Target: an HPt domain-containing protein from Steroidobacteraceae.

Target sequence: MYPILTRDCHHLHMSHSADAPSDSPAVLDPCMFQDLLESLVAPVAVAAIYQKFLDNAATFIRELASQDDAARVETMHTLKGSAAMLGANRLSALAAKLQSQLHGSIVQVDQAARELEVELAKFREAAAERLLSAGVTLGP

Starting binder sequence: SREERKRELVREALRLLRNEEDFDEDFDDPDEDAVELFRAILRFFRRRPADRDDKETFLEWAVDNIDEFVEEVREARRAR

Predicted starting complex, target first:
Amino acid sequence: MYPILTRDCHHLHMSHSADAPSDSPAVLDPCMFQDLLESLVAPVAVAAIYQKFLDNAATFIRELASQDDAARVETMHTLKGSAAMLGANRLSALAAKLQSQLHGSIVQVDQAARELEVELAKFREAAAERLLSAGVTLGP
Amino acid sequence: SREERKRELVREALRLLRNEEDFDEDFDDPDEDAVELFRAILRFFRRRPADRDDKETFLEWAVDNIDEFVEEVREARRAR
Repeated sequence: MYPILTRDCHHLHMSHSADAPSDSPAVLDPCMFQDLLESLVAPVAVAAIYQKFLDNAATFIRELASQDDAARVETMHTLKGSAAMLGANRLSALAAKLQSQLHGSIVQVDQAARELEVELAKFREAAAERLLSAGVTLGP
Repeated sequence: SREERKRELVREALRLLRNEEDFDEDFDDPDEDAVELFRAILRFFRRRPADRDDKETFLEWAVDNIDEFVEEVREARRAR
């Protein structure tokens, strides 16, 4: 059985995807987003979940500088899990990487925060576009 | 109390996720909108081919914020 995501994937363009077509997955998994819209009958509920995630993630990133290593690992674990379930696969992978590095070595926190902010901004834009197409607007 | 009911929702949700059972429809929660939204979230999770740890982490996060999700839905419905 073919999953619906094969219709939006570029796997049918063999010259464009002779290697892994991207080491970077999509900013927002469009099939996961559609599944969530269909599962939650009200698009406003989807928007509420996404808005809260975006606000929490921004707070997590701002707090990294003031946290100890144990708190940073816990923060990245939470970000990884919540991002994964909302289709923010790039952001989730980045959080997992940082969580792993805090186990083995200290990552420069300021650089990590900037990388997270870039990916969060991309995800916010993608999510806002998809929600608007569904008739709802993300807040600021 | 409402806080105790939310903690019971968390325990029940984690139990059901681990056993892949449906949420108890007889669960007595005075905030019916929160229960209905949470059931929809659980049905979504059961269909996701995702890492179980990610599912559990998100579920805990979602329960911690469920009142805000419900209030935003209620406000949107009132604005119609």

All structures and effects on binding described here are a model's predictions, and none was measured.

## Mutant 1: position 50

Changing binder alanine 50 to leucine left predicted affinity about the same. This loop residue had only grazed target Met85, whereas leucine lay against both Met32 and Met85. Elsewhere, binder Arg47 gained a salt bridge to target Asp35 and binder Phe58 lost contact with target Leu86, so gains and losses may have cancelled. The mutation was not kept.

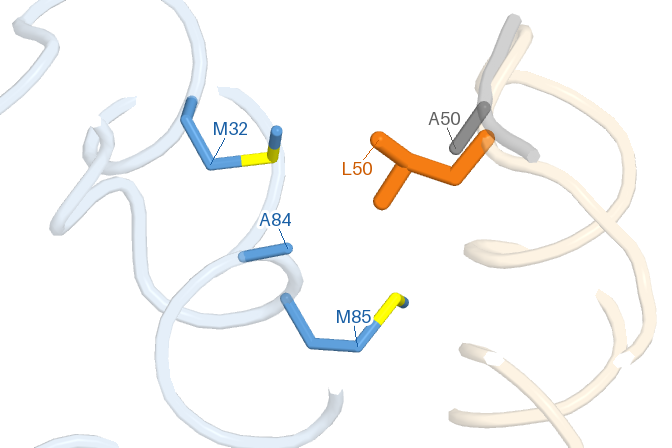
Alanine 50 to leucine near target Met32, Ala84 and Met85, with the old side chain gray, the new one orange and target residues blue. Dashes in these pictures mark polar contacts in a single prediction; some don't hold up in repeat predictions, and the text doesn't count them.

## Mutant 2: position 41

Mutating isoleucine 41 to glutamate, in the binder's second helix, was computed to be strongly unfavorable. Isoleucine had made only glancing contact with target Leu40, and the mutant could not be placed reliably on the target. A charge may be costly beside this nonpolar patch, or isoleucine may support the binder's own fold.

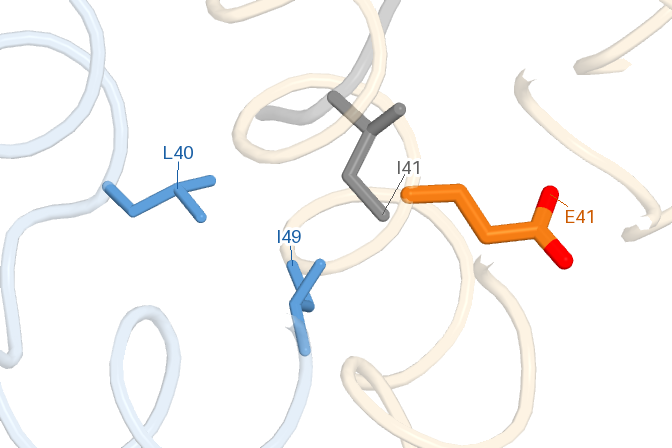
Isoleucine 41 to glutamate, overlaid on the earlier pose, with target Leu40 and Ile49.

## Mutant 3: position 47

Binder arginine 47 to threonine made no real difference to predicted affinity. Arginine had reached from the second helix to hydrogen-bond with target Ser39, while the shorter threonine held no consistent contact. That bond therefore seemed dispensable, although the starting design remained the best design so far.

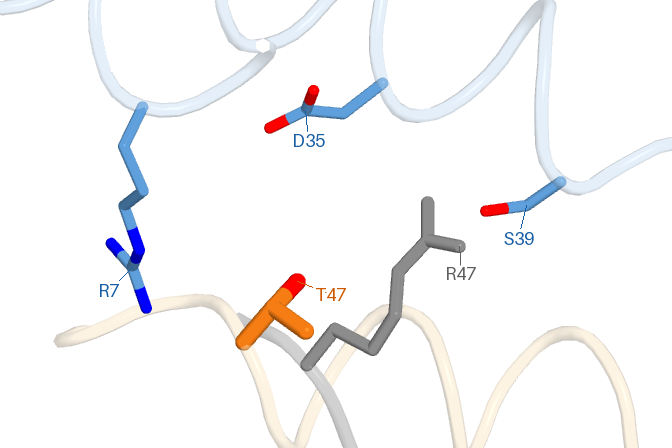
Arginine 47 to threonine, with target Arg7, Asp35 and Ser39.

## Mutant 4: position 37

Predicted affinity was lower after binder leucine 37 was changed to tryptophan. The leucine, in the second helix, had just brushed target Leu40. The mutant's binding position was uncertain, so crowding by the large indole ring is only a possible explanation.

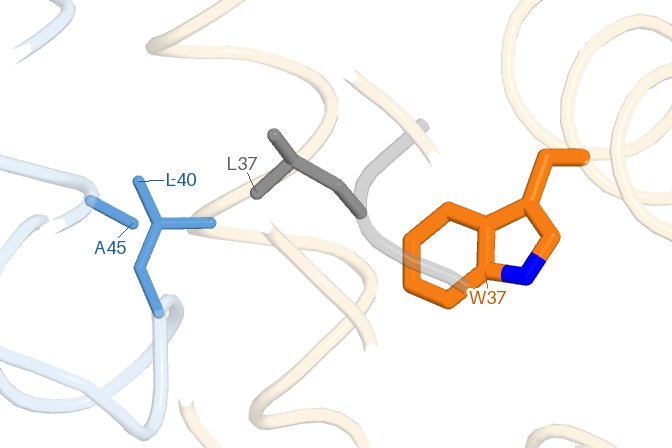
Leucine 37 to tryptophan, overlaid on the earlier pose, with target Leu40 and Ala45.

## Mutant 5: position 58

With phenylalanine 58 changed to asparagine, in the binder's third helix, predicted affinity was much lower. The ring had rested against target Ser82, Met85 and Leu86, and without it no dependable complex emerged. A small polar amide is probably a poor substitute on this largely hydrophobic surface.

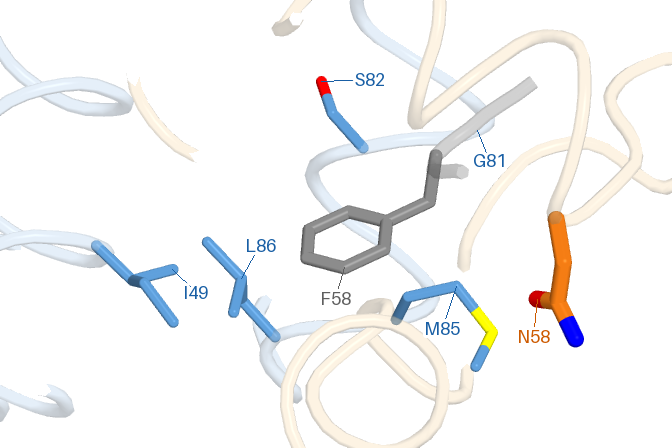
Phenylalanine 58 to asparagine, overlaid on the earlier pose, with target Ile49, Ser82, Met85 and Leu86.

## Mutant 6: position 69

Binder phenylalanine 69 to tyrosine was computed to be unfavorable. From the third helix, phenylalanine had covered target Ala48, Ile49 and Lys52; the mutant's placement was unresolved. Tyrosine adds only a hydroxyl, which suggests that this site lacked either room or a hydrogen-bond partner for it.

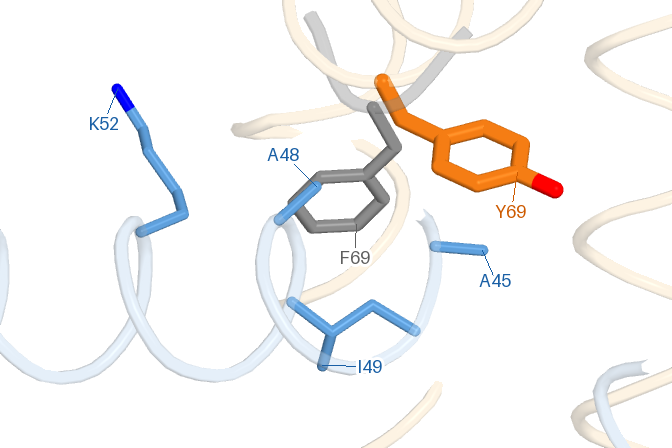
Phenylalanine 69 to tyrosine, overlaid on the earlier pose, with target Ala45, Ala48, Ile49 and Lys52.

## Mutant 7: position 58

Replacing binder phenylalanine 58 with glutamine gave a far lower predicted affinity. No trustworthy pose replaced the one in which the ring met target Ser82, Met85 and Leu86. Glutamine is longer than asparagine but fared similarly, so extra reach apparently did not make an amide suitable here.

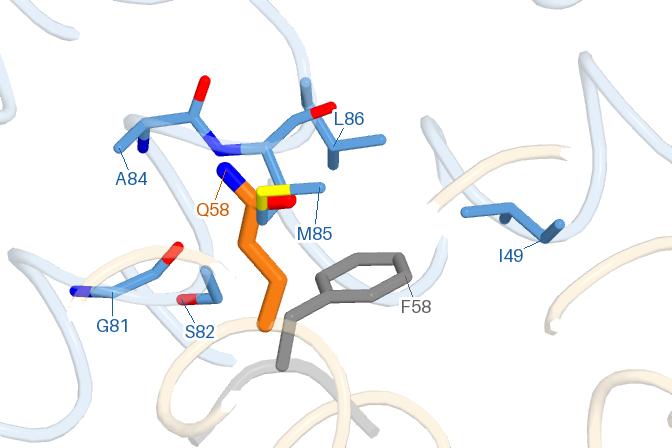
Phenylalanine 58 to glutamine, overlaid on the earlier pose, with target Ile49, Ser82, Met85 and Leu86.

## Mutant 8: position 58

For binder phenylalanine 58 to methionine, predicted affinity was lower, though by less than with either amide. The complex was again uncertain. Methionine's nonpolar chain may suit target Met85 and Leu86 better than an amide does, while lacking the ring's breadth and rigidity. Phenylalanine stayed.

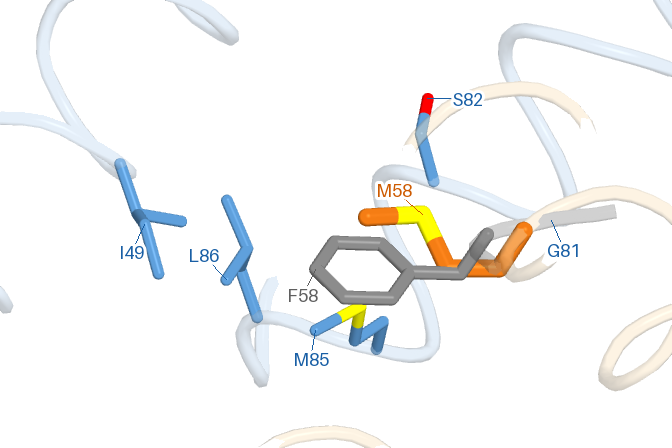
Phenylalanine 58 to methionine, with target Ile49, Ser82, Met85 and Leu86.

## Mutant 9: position 40

The mutation of binder alanine 40 to tyrosine was computed to be roughly neutral. Alanine, in the second helix, had touched only target Leu40, while tyrosine spread across Ser39, Leu40 and Val41. Binder Arg47 gained a salt bridge to target Asp35, and binder Glu68 stopped packing against target Lys52. The wider coverage brought no net benefit and was not kept.

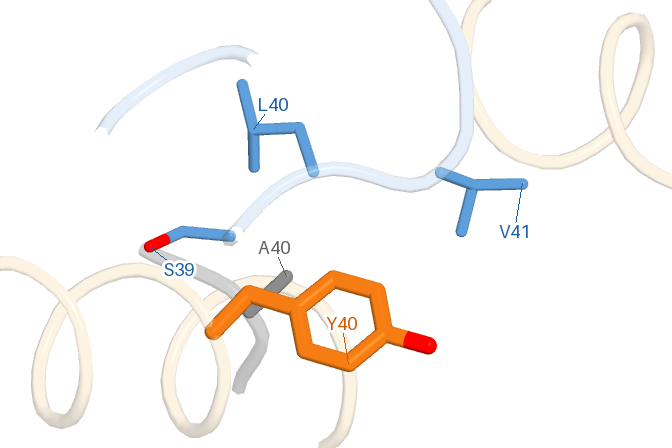
Alanine 40 to tyrosine, with target Ser39, Leu40 and Val41.

## Mutant 10: position 53

Predicted affinity hardly moved when binder aspartate 53 was changed to histidine. In the third helix, aspartate had sat at the fringe of target His77, and histidine found no lasting partner. The position appeared to contribute little in this design.

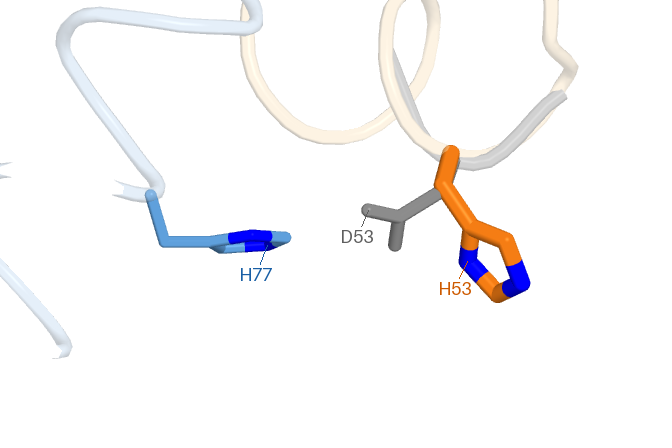
Aspartate 53 to histidine, with target His77.

## Mutant 11: position 54

Binder aspartate 54 to glutamine left predicted affinity essentially unchanged. The third-helix aspartate had formed a salt bridge with target Lys80 and lain against Gly81 and Ala84. Glutamine retained only Ala84, while binder Arg47 came to rest on target Asp35. The salt bridge may have been worth little, as is common where water competes for the charges.

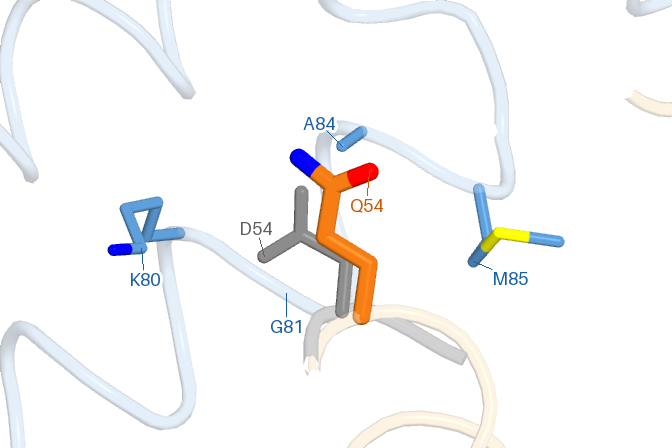
Aspartate 54 to glutamine, with target Lys80, Gly81, Ala84 and Met85.

## Mutant 12: position 54

Changing binder aspartate 54 to histidine was computed to be neither favorable nor unfavorable. Histidine gave up the bridge to target Lys80 but contacted Gly81, Ala84 and Met85. Binder Ala50 also settled against target Met85, while binder Phe44 and Glu68 lost their packing on target Ser39 and Lys52, respectively. A negative charge again seemed optional, and the starting design was still the best design so far.

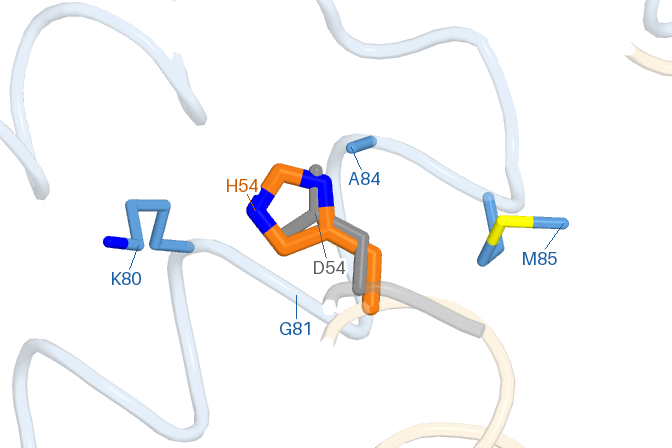
Aspartate 54 to histidine, with target Lys80, Gly81, Ala84 and Met85.

## Mutant 13: position 76

Predicted affinity was higher with binder alanine 76 changed to tyrosine. Both residues contacted target Val44 from near the end of the third helix, but the ring probably covered more of that nonpolar side chain. Binder Ala50 gained contact with target Met85, and at target Lys52 a hydrogen bond from binder Asn65 appeared as packing by binder Glu68 disappeared. This mutant became the best design so far.

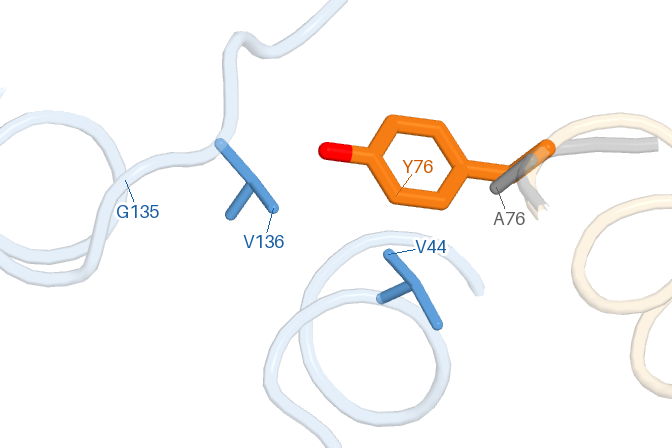
Alanine 76 to tyrosine, with target Val44, Gly135 and Val136.

## Mutant 14: position 73

On the Tyr76 design, binder valine 73 to proline was computed to be highly unfavorable. Valine had rested on target Ala45, whereas proline kept no stable contact. The second helix also engaged differently: binder Leu37, Ile41 and Phe45 met target Ala45, Leu40 and Leu36, respectively. Meanwhile binder Ala40, Phe44 and Arg47 parted from target Leu40, Met85 and Glu38. Proline cannot donate a backbone hydrogen bond, so it probably distorted the third helix and shifted the interface.

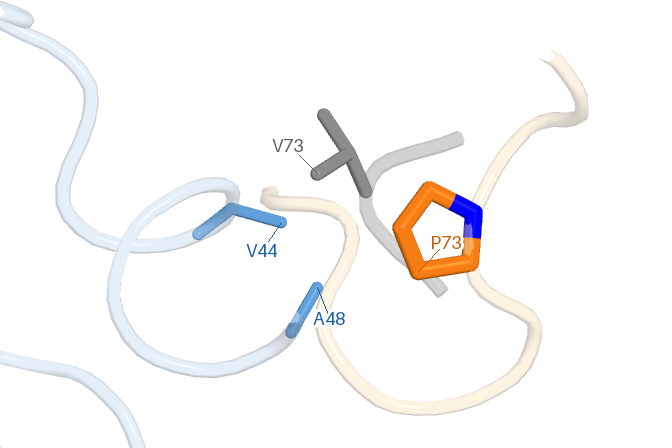
Valine 73 to proline, with the old binder overlaid on the new pose, beside target Val44 and Ala48.

## Mutant 15: position 48

After binder arginine 48 was mutated to glutamine, predicted affinity stayed close to that of the best design so far. Both loop residues lay against target Met32 and Met85, and arginine's salt bridge to Asp35 became a hydrogen bond. A long polar side chain seemed sufficient, charged or not. Arginine was retained.

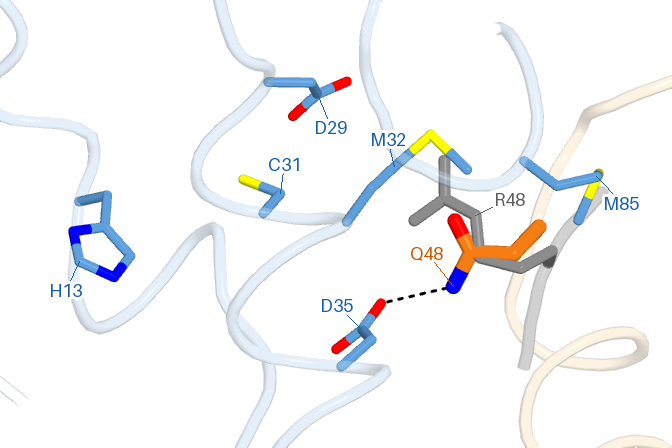
Arginine 48 to glutamine, with target Met32, Asp35 and Met85.

## Mutant 16: position 45

Binder phenylalanine 45 to valine was computed to be favorable. The smaller residue still touched target Met85 from the second helix. Binder Arg47 lost its salt bridge to target Glu38, and binder Ala50 and Phe58 lost contact with target Met85 and Ile49, respectively. These contacts did not explain the gain, though relief of crowding is conceivable. Val45 joined Tyr76 in the best design so far.

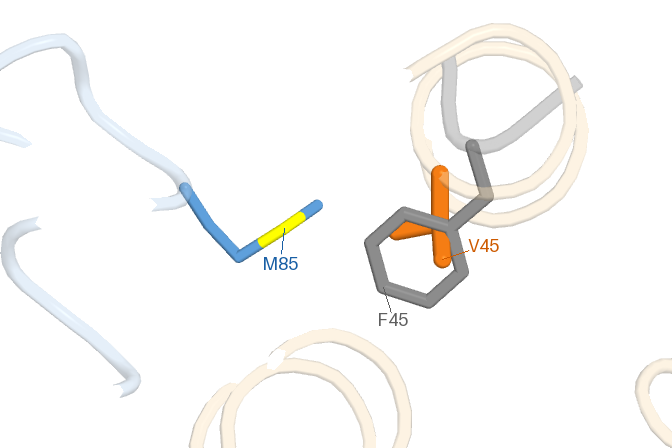
Phenylalanine 45 to valine, with target Met85.

## Mutant 17: position 40

Changing binder alanine 40 to valine gave a much lower predicted affinity than the best design so far. Alanine had nestled against target Leu40, and the mutant had no reliable pose. Because tyrosine had been tolerated here, albeit in the starting design, size alone was an unlikely cause. Valine branches right beside the backbone, which may have crowded this contact or strained the helix.

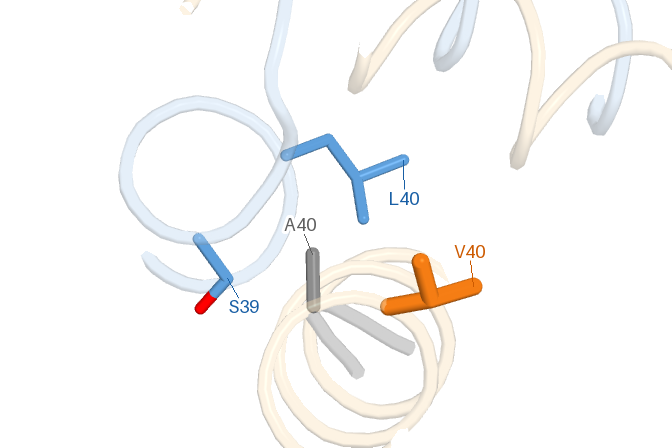
Alanine 40 to valine, overlaid on the earlier pose, with target Ser39 and Leu40.

## Mutant 18: position 61

With binder tryptophan 61 changed to phenylalanine, predicted affinity was higher. From the third helix, tryptophan had spanned target Ile49, Lys52 and Phe53. Phenylalanine kept Lys52 and Phe53, while neighboring binder Phe58 regained contact with target Ile49. The smaller ring may have let the two aromatic side chains share this surface more comfortably. The mutation was kept.

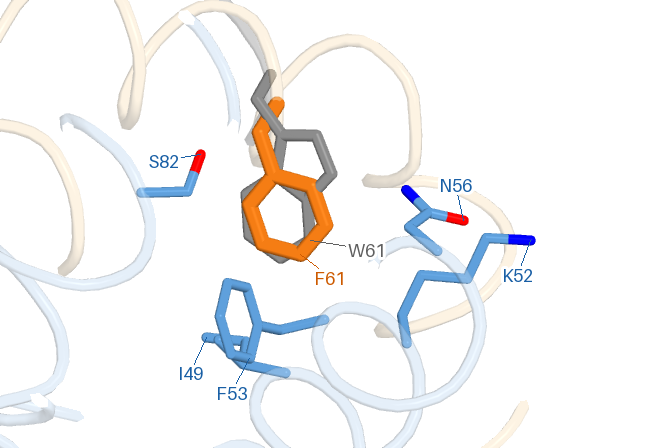
Tryptophan 61 to phenylalanine, with target Ile49, Lys52, Phe53, Asn56 and Ser82.

## What the predictions favor

The best design overall combined alanine 76 to tyrosine, phenylalanine 45 to valine and tryptophan 61 to phenylalanine. Its predicted affinity was far higher than the starting design's, and its interface was modelled with confidence.

Final binder sequence: SREERKRELVREALRLLRNEEDFDEDFDDPDEDAVELFRAILRFVRRRPADRDDKETFLEFAVDNIDEFVEEVREYRRAR

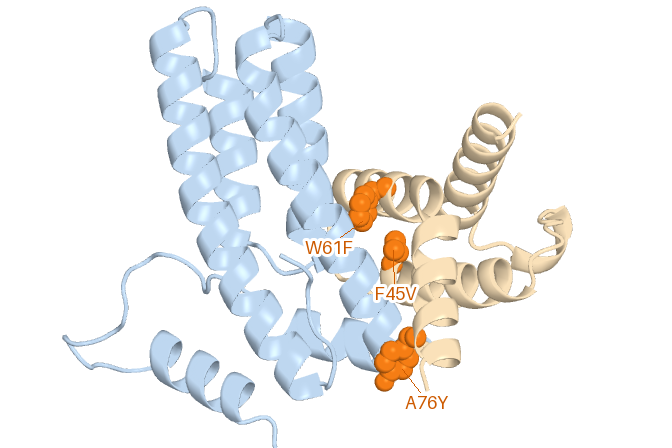
The final complex, with the target pale blue, the binder pale orange and the side chains that differ from the start as orange spheres.

The predictions favor a hydrophobic strip along the binder's third helix. Phenylalanine suits position 58, against target Ile49, Ser82, Met85 and Leu86; position 61, against target Lys52 and Phe53; and position 69, against target Ala48, Ile49 and Lys52. Beyond these, binder Val73 meets target Val44 and Ala45, and binder Tyr76 covers target Val44.

On the second helix, they favor valine over phenylalanine at 45, beside target Met85, and retaining Leu37, Ala40 and Ile41 near target Leu40. Binder Phe44 lies against target Asp35, Leu36 and Ser39, but was never varied. The polar binder positions 47, 48, 53 and 54 look more forgiving, as each accepted a substitution with little computed effect.

The changes to avoid, by these predictions, are amides or methionine at binder position 58, tyrosine at 69, proline at 73, glutamate at 41, valine at 40 and tryptophan at 37. The fit of nonpolar side chains appears to matter more than their bulk or any single salt bridge tested.